A phenylalanine on a loop near the N-terminus marks the binding site on the target, the addiction module toxin RelE from Alteromonadales. The binder is a helical miniprotein of 63 residues.

Target: MTEKLKNKHVGTHFTVEHCDKAIDSFEDALVSVSPHKKKKTVTNAIIQLIDRLANGKRMSKENFPQEGNLPQGKGKFNAFKKIPVRAYCWLSTKHPNTYFISHYTYKDKQKLDKRDIDKVHANWNSKEK

Starting binder: DKELKRLIKEARPQVREYIKEMRATGGSKADFMAKVHNLADSMGMMPFDLYMGLEKEIRAAQQ

Folding the sequences together gives this model.
């Protein structure tokens, strides 16, 4: 599964790059996806969303909502909201034309978890400081 | 989307002022991008939408 999801996607408008262990977190989130063959469908959907983002295709607020605050008043991060597996990402301030994917979770949760916020903040600090 | 186009049109002068400020003071590109993020947030836009709406100017400013 993780071998199909590239660490870095270069598109016409953005590079979409996974933070450390983000692909591992994708594998962990897929454990919750049933039946087993749906895991491939979810993976393909994630790849398509990453490609849309990298190529500057329109992203709706319903499918790409803003979630929580980035550190130091540096704006907000987004989620891919409509897939069974949720990804958290932000537009880099330091790296030109780059979106970072912090990590993935299973979408069962309706609210943003503090653990997800902490992960985003840790990864943001690693990439943006 | 008519509302998004209106917001981008409203944002353009302010983004141009941020670019002028950065060039005049030698300010960092990261600080400029932080101002772009904050402007989008204050106007209820995603940074994605503001970036794409003013892409040529923002990309040139990051070069």
């Amino acid at each position: 599964m993780t071998e199909k999801l590239k660490n870095k996607h270069v598109g016409t408008h953005f590079t979409v790059e996974h933070c450390d262990k983000a692909i591992d977190s994708f594998e962990d989130a897929l454990v919750s996806v049933s039946p087993h063959k749906k895991k491939k469908t979810v993976t393909n959907a994630i790849i398509q969303l990453i490609d849309r983002l990298a190529n500057g295709k329109r992203m709706s607020k319903e499918n790409f909502p803003q979630e929580g605050n980035l550190p130091q008043g540096k704006g907000k991060f987004n989620a891919f909201k409509k897939i069974p597996v949720r990804a958290y990402c932000w537009l880099s301030t330091k790296h030109p034309n780059t979106y970072f994917i912090s990590h993935y979770t299973y979408k069962d949760k309706q609210k943003l978890d503090k653990r997800d916020i902490d992960k985003v903040h840790a990864n943001w600090n690693s990439k943006e400081k | 989307d008519k509302e998004l186009k209106r917001l981008i049109k409203e944002a353009r002068p302010q983004v141009r002022e941020y670019i002028k400020e950065m060039r005049a003071t030698g300010g960092s590109k990261a600080d400029f991008m932080a101002k772009v993020h904050n402007l989008a947030d204050s106007m209820g836009m995603m940074p994605f939408d503001l970036y794409m709406g003013l892409e040529k100017e923002i990309r040139a400013a990051q070069q």

All structures are modelled, and each effect is judged from the predicted interface, with nothing measured in the laboratory. Every trial mutates the binder and is compared with the current lead, initially the starting design.

## Trial 1: H37D

H37, in helix 2, lies against target L91 and T93 and hydrogen-bonds to the backbone of target K74 and L91. H37D brings a large predicted loss, with no reliable binding pose. A carboxylate is probably costly to bury beside the hydrophobic target L91.

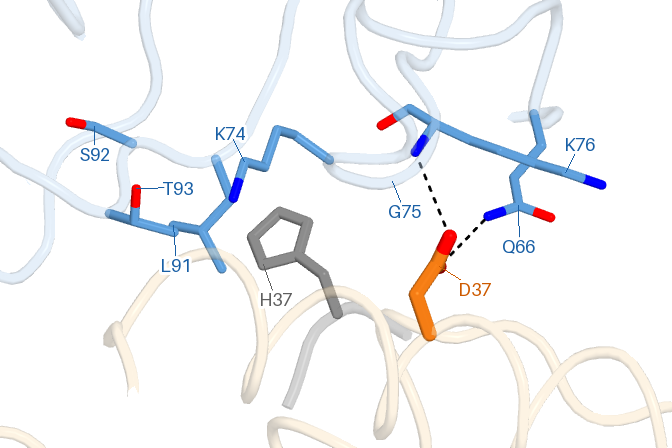
H37D near target K74, L91 and T93, with the old side chain gray, the new one orange and target residues blue. Dashes in these pictures mark polar contacts in a single prediction; some don't hold up in repeat predictions, and the text doesn't count them.

## Trial 2: G44W

G44, in the loop between helices 2 and 3, only grazes target K61. The predicted loss from G44W is large. The tryptophan finds no stable partner, and contacts with target K74 and L91 drop out elsewhere. The loop may need glycine's backbone freedom to position the helices.

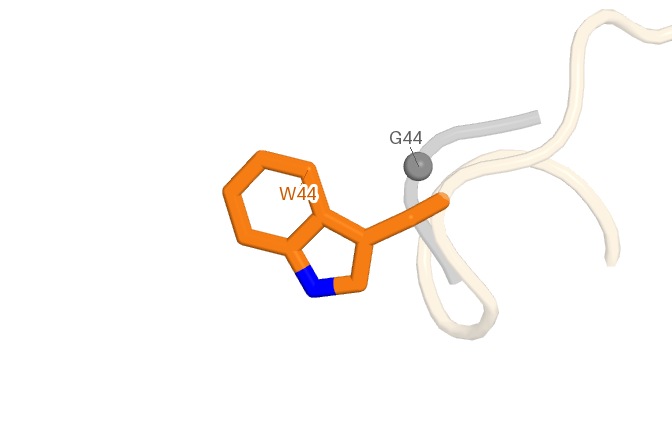
G44W, with no target residue near enough to be drawn.

## Trial 3: M33V

M33 of helix 2 rests on target T93. M33V gives a large predicted loss, and the complex can no longer be modelled confidently. Valine is shorter, β-branched and less suited to helices, so both reach and helix stability may suffer.

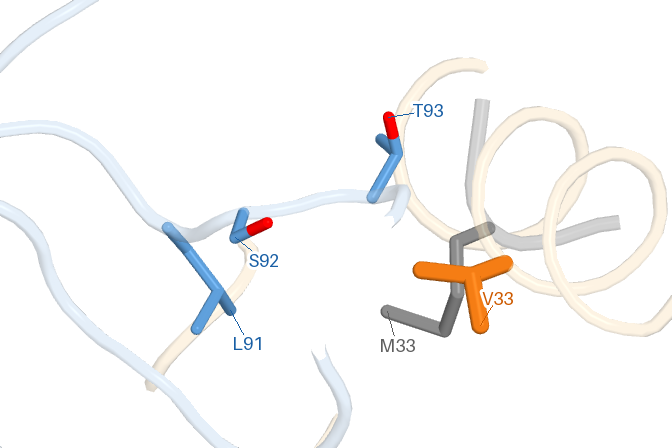
M33V beside target L91, S92 and T93.

## Trial 4: Y51E

In helix 3, Y51 packs against target F14 and L91 and hydrogen-bonds to target N97. A large predicted loss follows Y51E, leaving no dependable pose. The likely cause is a charge replacing a ring among nonpolar side chains.

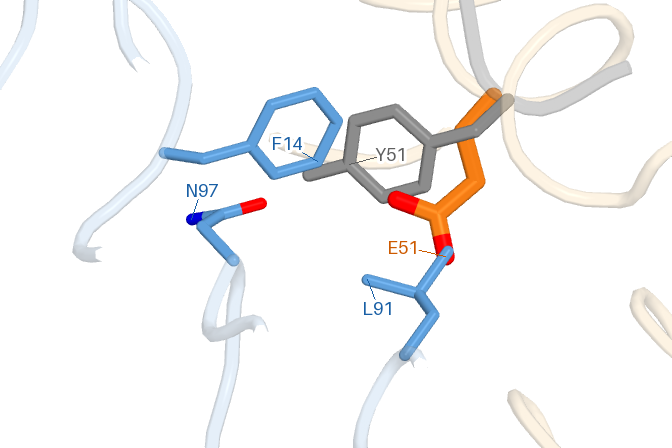
Y51E with target F14, L91 and N97.

## Trial 5: Y51L

Y51L replaces the same tyrosine, which spans target F14, L91 and N97, with an aliphatic residue. This is also a large predicted loss with an uncertain pose. Hydrophobicity alone seems insufficient, and the ring's length, flat face or hydroxyl may be needed.

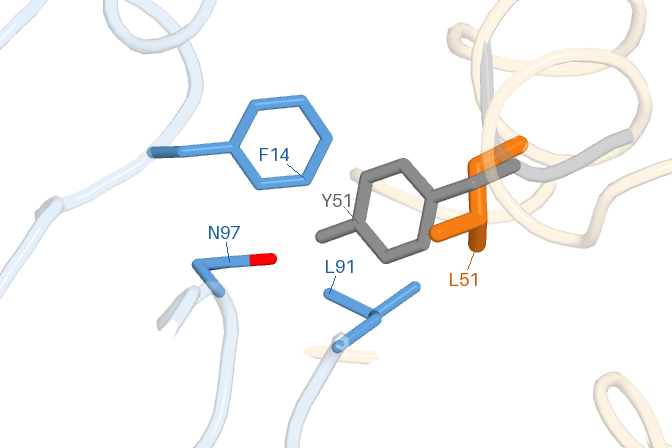
Y51L with target F14, L91 and N97.

## Trial 6: A30M

A30, in helix 2, makes glancing contact with target T93 and K94. A30M produces a large predicted loss. The methionine does pack against target T93, so the contacts leave the result unexplained, though crowding is possible.

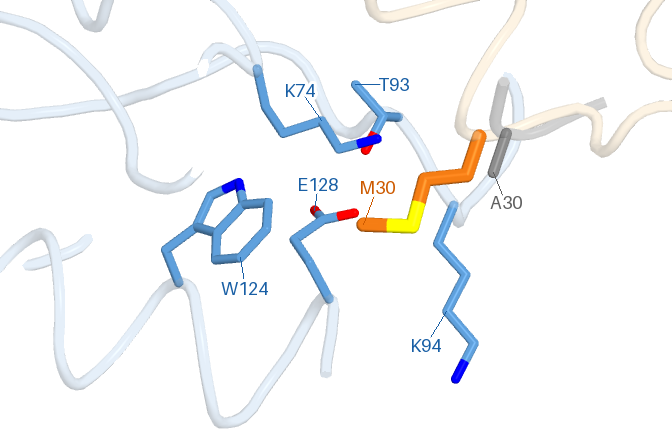
A30M near target K74, T93 and K94.

## Trial 7: M46A

The loop residue M46 leans on target F64 and Q66. With M46A, the predicted loss is large. Alanine retains target Q66 but loses F64, and binder R59 gives up its hydrogen bond to target N97. A longer side chain probably helps fill this part of the interface.

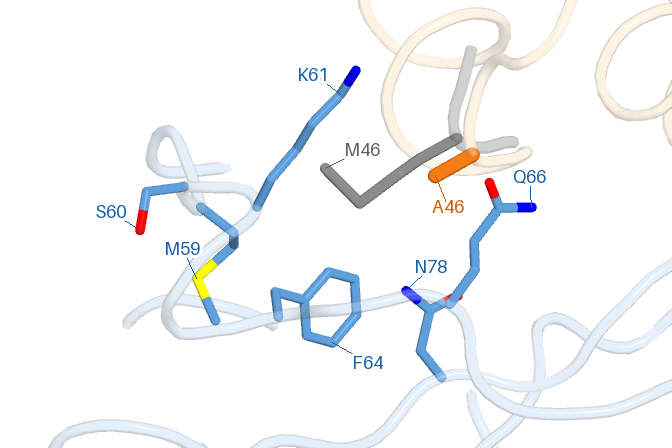
M46A among target S60, K61, F64 and Q66.

## Trial 8: A34K

A34 sits in helix 2 against target K74. A34K registers a predicted loss. The new lysine still touches target K74, placing like charges together, and repulsion is the probable cause. Binder H37 also loses its bond to the target K74 backbone, and binder D1 its salt bridge to target R58.

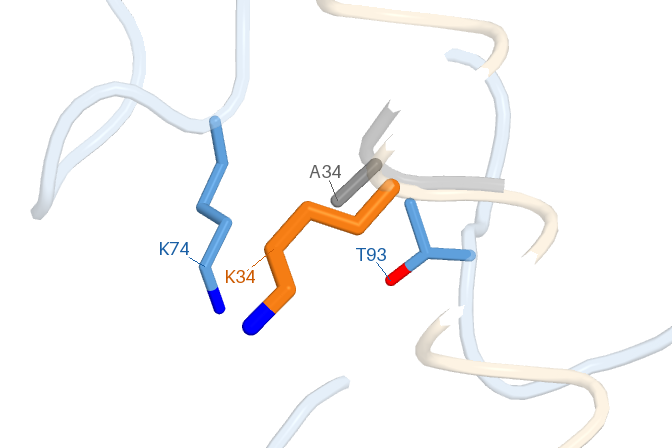
A34K beside target K74 and T93.

## Trial 9: F48E

F48, in helix 3, occupies a pocket lined by target F14, L53, G56, K57, M59 and Y99. F48E causes a large predicted loss, and no credible pose emerges. This mostly nonpolar pocket presumably cannot compensate for stripping water from a carboxylate.

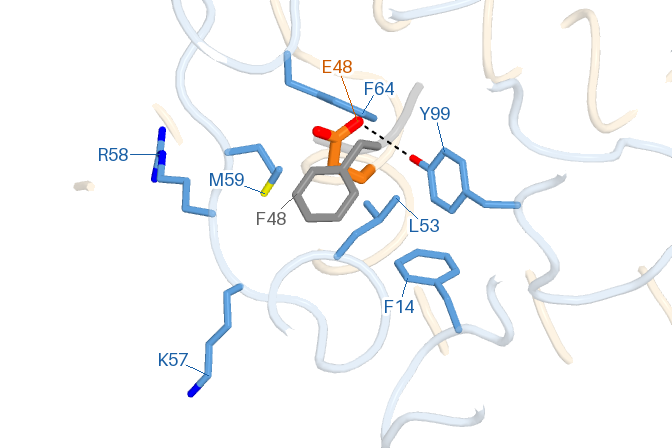
F48E among target F14, L53, M59 and Y99.

## Trial 10: M52L

One helical turn further on, M52 covers target H13, F14 and G56. M52L yields a predicted gain and becomes the current lead. Leucine keeps the same partners, while binder Y51 and R59 lose hydrogen bonds to target N97, which Y51 now packs against. The contacts offer no clear explanation, but the less flexible leucine may fit this patch at a lower entropic cost.

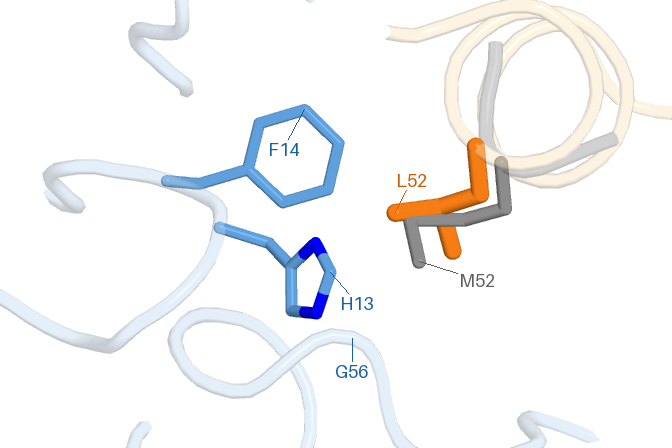
M52L against target H13, F14 and G56.

## Trial 11: D41N

D41 of helix 2 lies against target K76 and forms a salt bridge with it. The outcome of D41N is a large predicted loss. Asparagine hydrogen-bonds to target Q66 instead. Because the two side chains are similar in size, the missing charge is the likely cause.

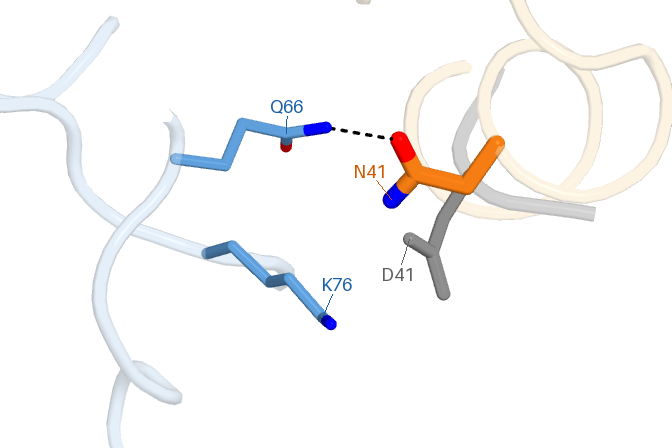
D41N near target Q66 and K76.

## Trial 12: H37L

In the current lead, H37 contacts target G75 and L91 and hydrogen-bonds to the latter's backbone. H37L is a predicted gain and is carried forward with M52L. Leucine packs against target L91 and T93, although the hydrogen bond is gone, as is a salt bridge from binder D31 to target K74. Together with H37D, this suggests that nonpolar packing matters more here than hydrogen bonding.

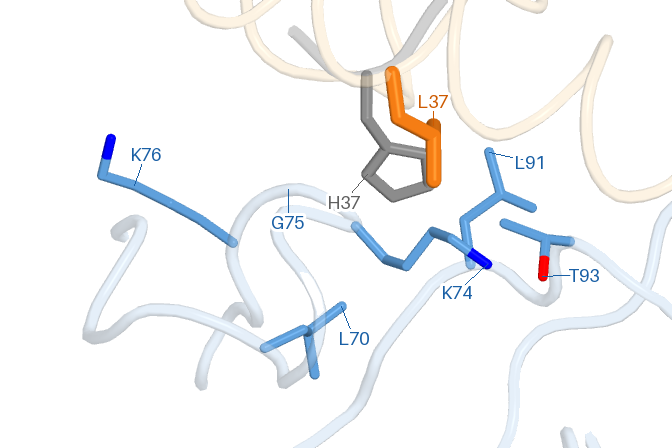
H37L near target G75, L91 and T93.

## Trial 13: Y51E

Y51E is now applied to the updated lead, where Y51 rests on target F14, L91 and N97. Again there is a large predicted loss. Glutamate keeps only target F14, and several helix 2 contacts with the target also disappear. The added leucines apparently do not make up for the tyrosine.

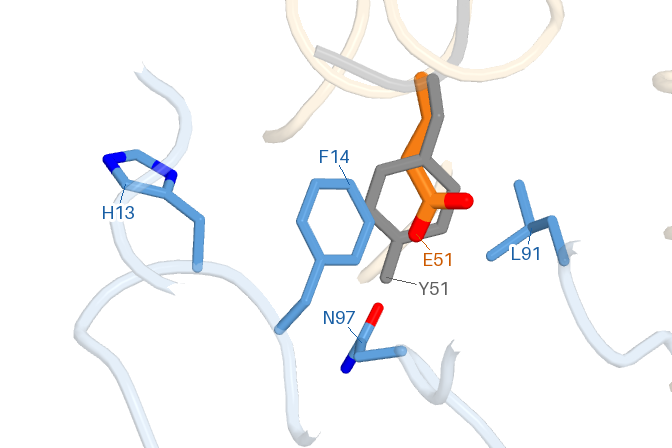
Y51E near target H13, F14, L91 and N97.

## Trial 14: L52A

L52 lies across target H13, F14 and G56. Shortening it through L52A leads to a large predicted loss. Alanine misses target F14 and only brushes the others. Binder Y51 and Q62 gain hydrogen bonds to target N97, but helix 2 loses contacts. The patch probably requires a substantial hydrophobic side chain.

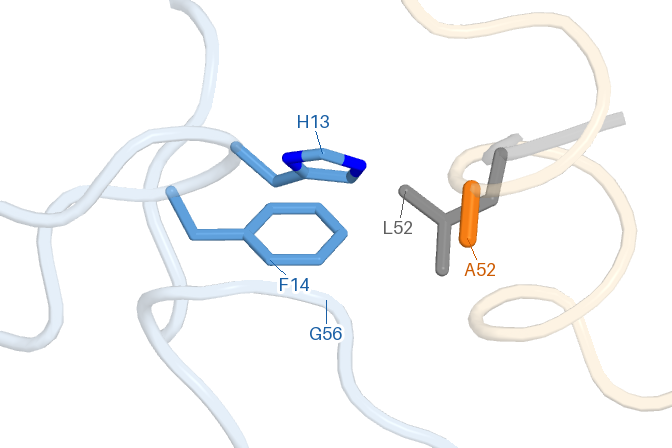
L52A facing target H13, F14 and G56.

## Trial 15: P47Q

P47, at the start of helix 3, is only loosely in touch with target Q66, N78, L91 and Y99. A predicted gain accompanies P47Q, which joins the current lead. The glutamine packs against target Q66 and K76, hydrogen-bonding to Q66 through its own backbone and also to the K76 backbone. These bonds plausibly explain the gain, since proline has no donor to offer. Binder D31 regains its salt bridge to target K74, and binder M46 shifts from target F64 to S60.

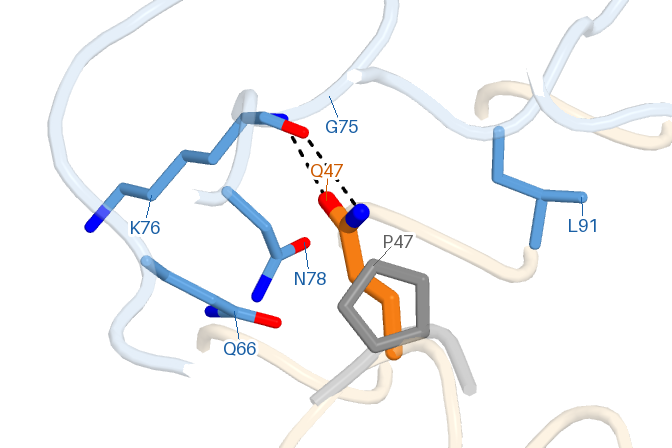
P47Q beside target Q66, K76 and N78.

## Trial 16: F48I

F48 now contacts target F14, L53, G56, K57, M59, F64 and Y99. F48I leaves the prediction essentially unchanged, and the current lead keeps its phenylalanine. Isoleucine touches only target F14, F64 and Y99, while binder M46 returns to target F64. Set against F48E, this implies that the pocket needs hydrophobic bulk but not necessarily a ring.

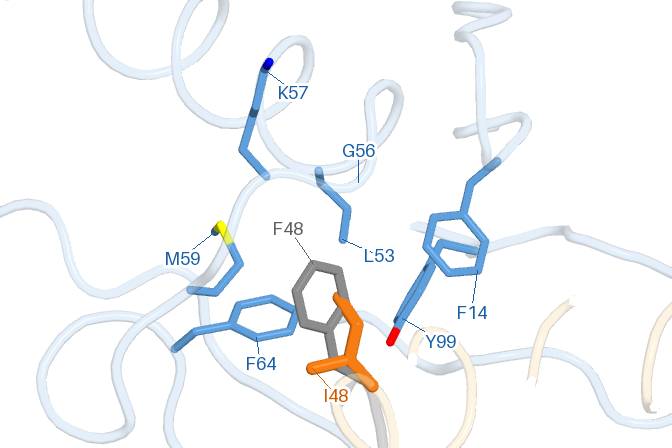
F48I among target F14, F64 and Y99.

## Trial 17: E55H

E55, in helix 3, packs against target H13 and hydrogen-bonds to it. E55H results in a predicted loss. Histidine preserves the packing but not the bond, suggesting that the carboxylate is the better partner for the target's imidazole.

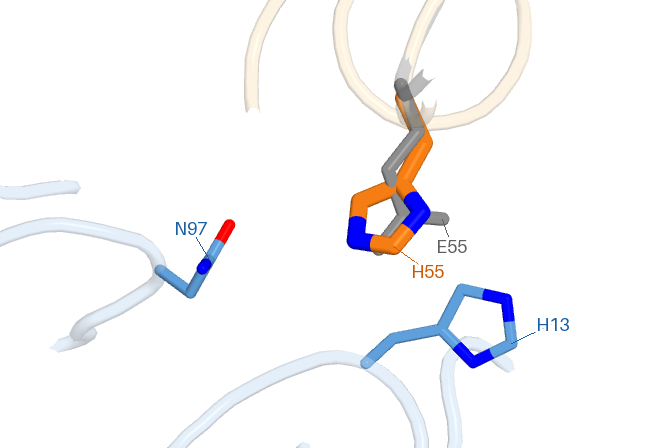
E55H near target H13 and N97.

## The final design

The best design carries H37L+P47Q+M52L. It shows a large predicted gain over the start, and its interface is modelled with confidence.

Final binder: DKELKRLIKEARPQVREYIKEMRATGGSKADFMAKVLNLADSMGMMQFDLYLGLEKEIRAAQQ

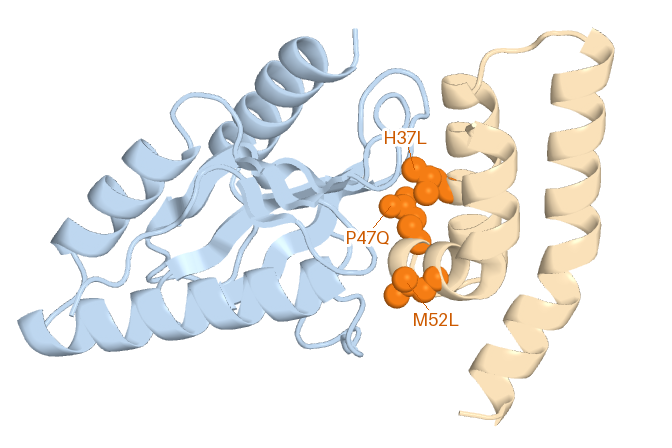
The whole final complex, with the target pale blue, the binder pale orange and side chains that differ from the start as orange spheres.

## What the target wants

The predictions favor a hydrophobic cluster from binder helix 3 around target F14: phenylalanine or isoleucine at 48, tyrosine at 51 and leucine at 52. On helix 2, they favor leucine at 37 against target L91 and methionine at 33 against target T93. The connecting loop does best with glycine at 44 and methionine at 46.

Around this core, the preferred polar residues are binder D41 for its salt bridge to target K76, binder Q47 for hydrogen bonds to target Q66 and K76, and binder E55 opposite target H13.

The predictions argue against acidic residues at binder positions 37, 48 and 51, a positive charge at 34 beside target K74, and added bulk at 30 or 44. They also disfavor smaller side chains at 33, 46, 51 and 52, and removing the negative charge at 41 or 55.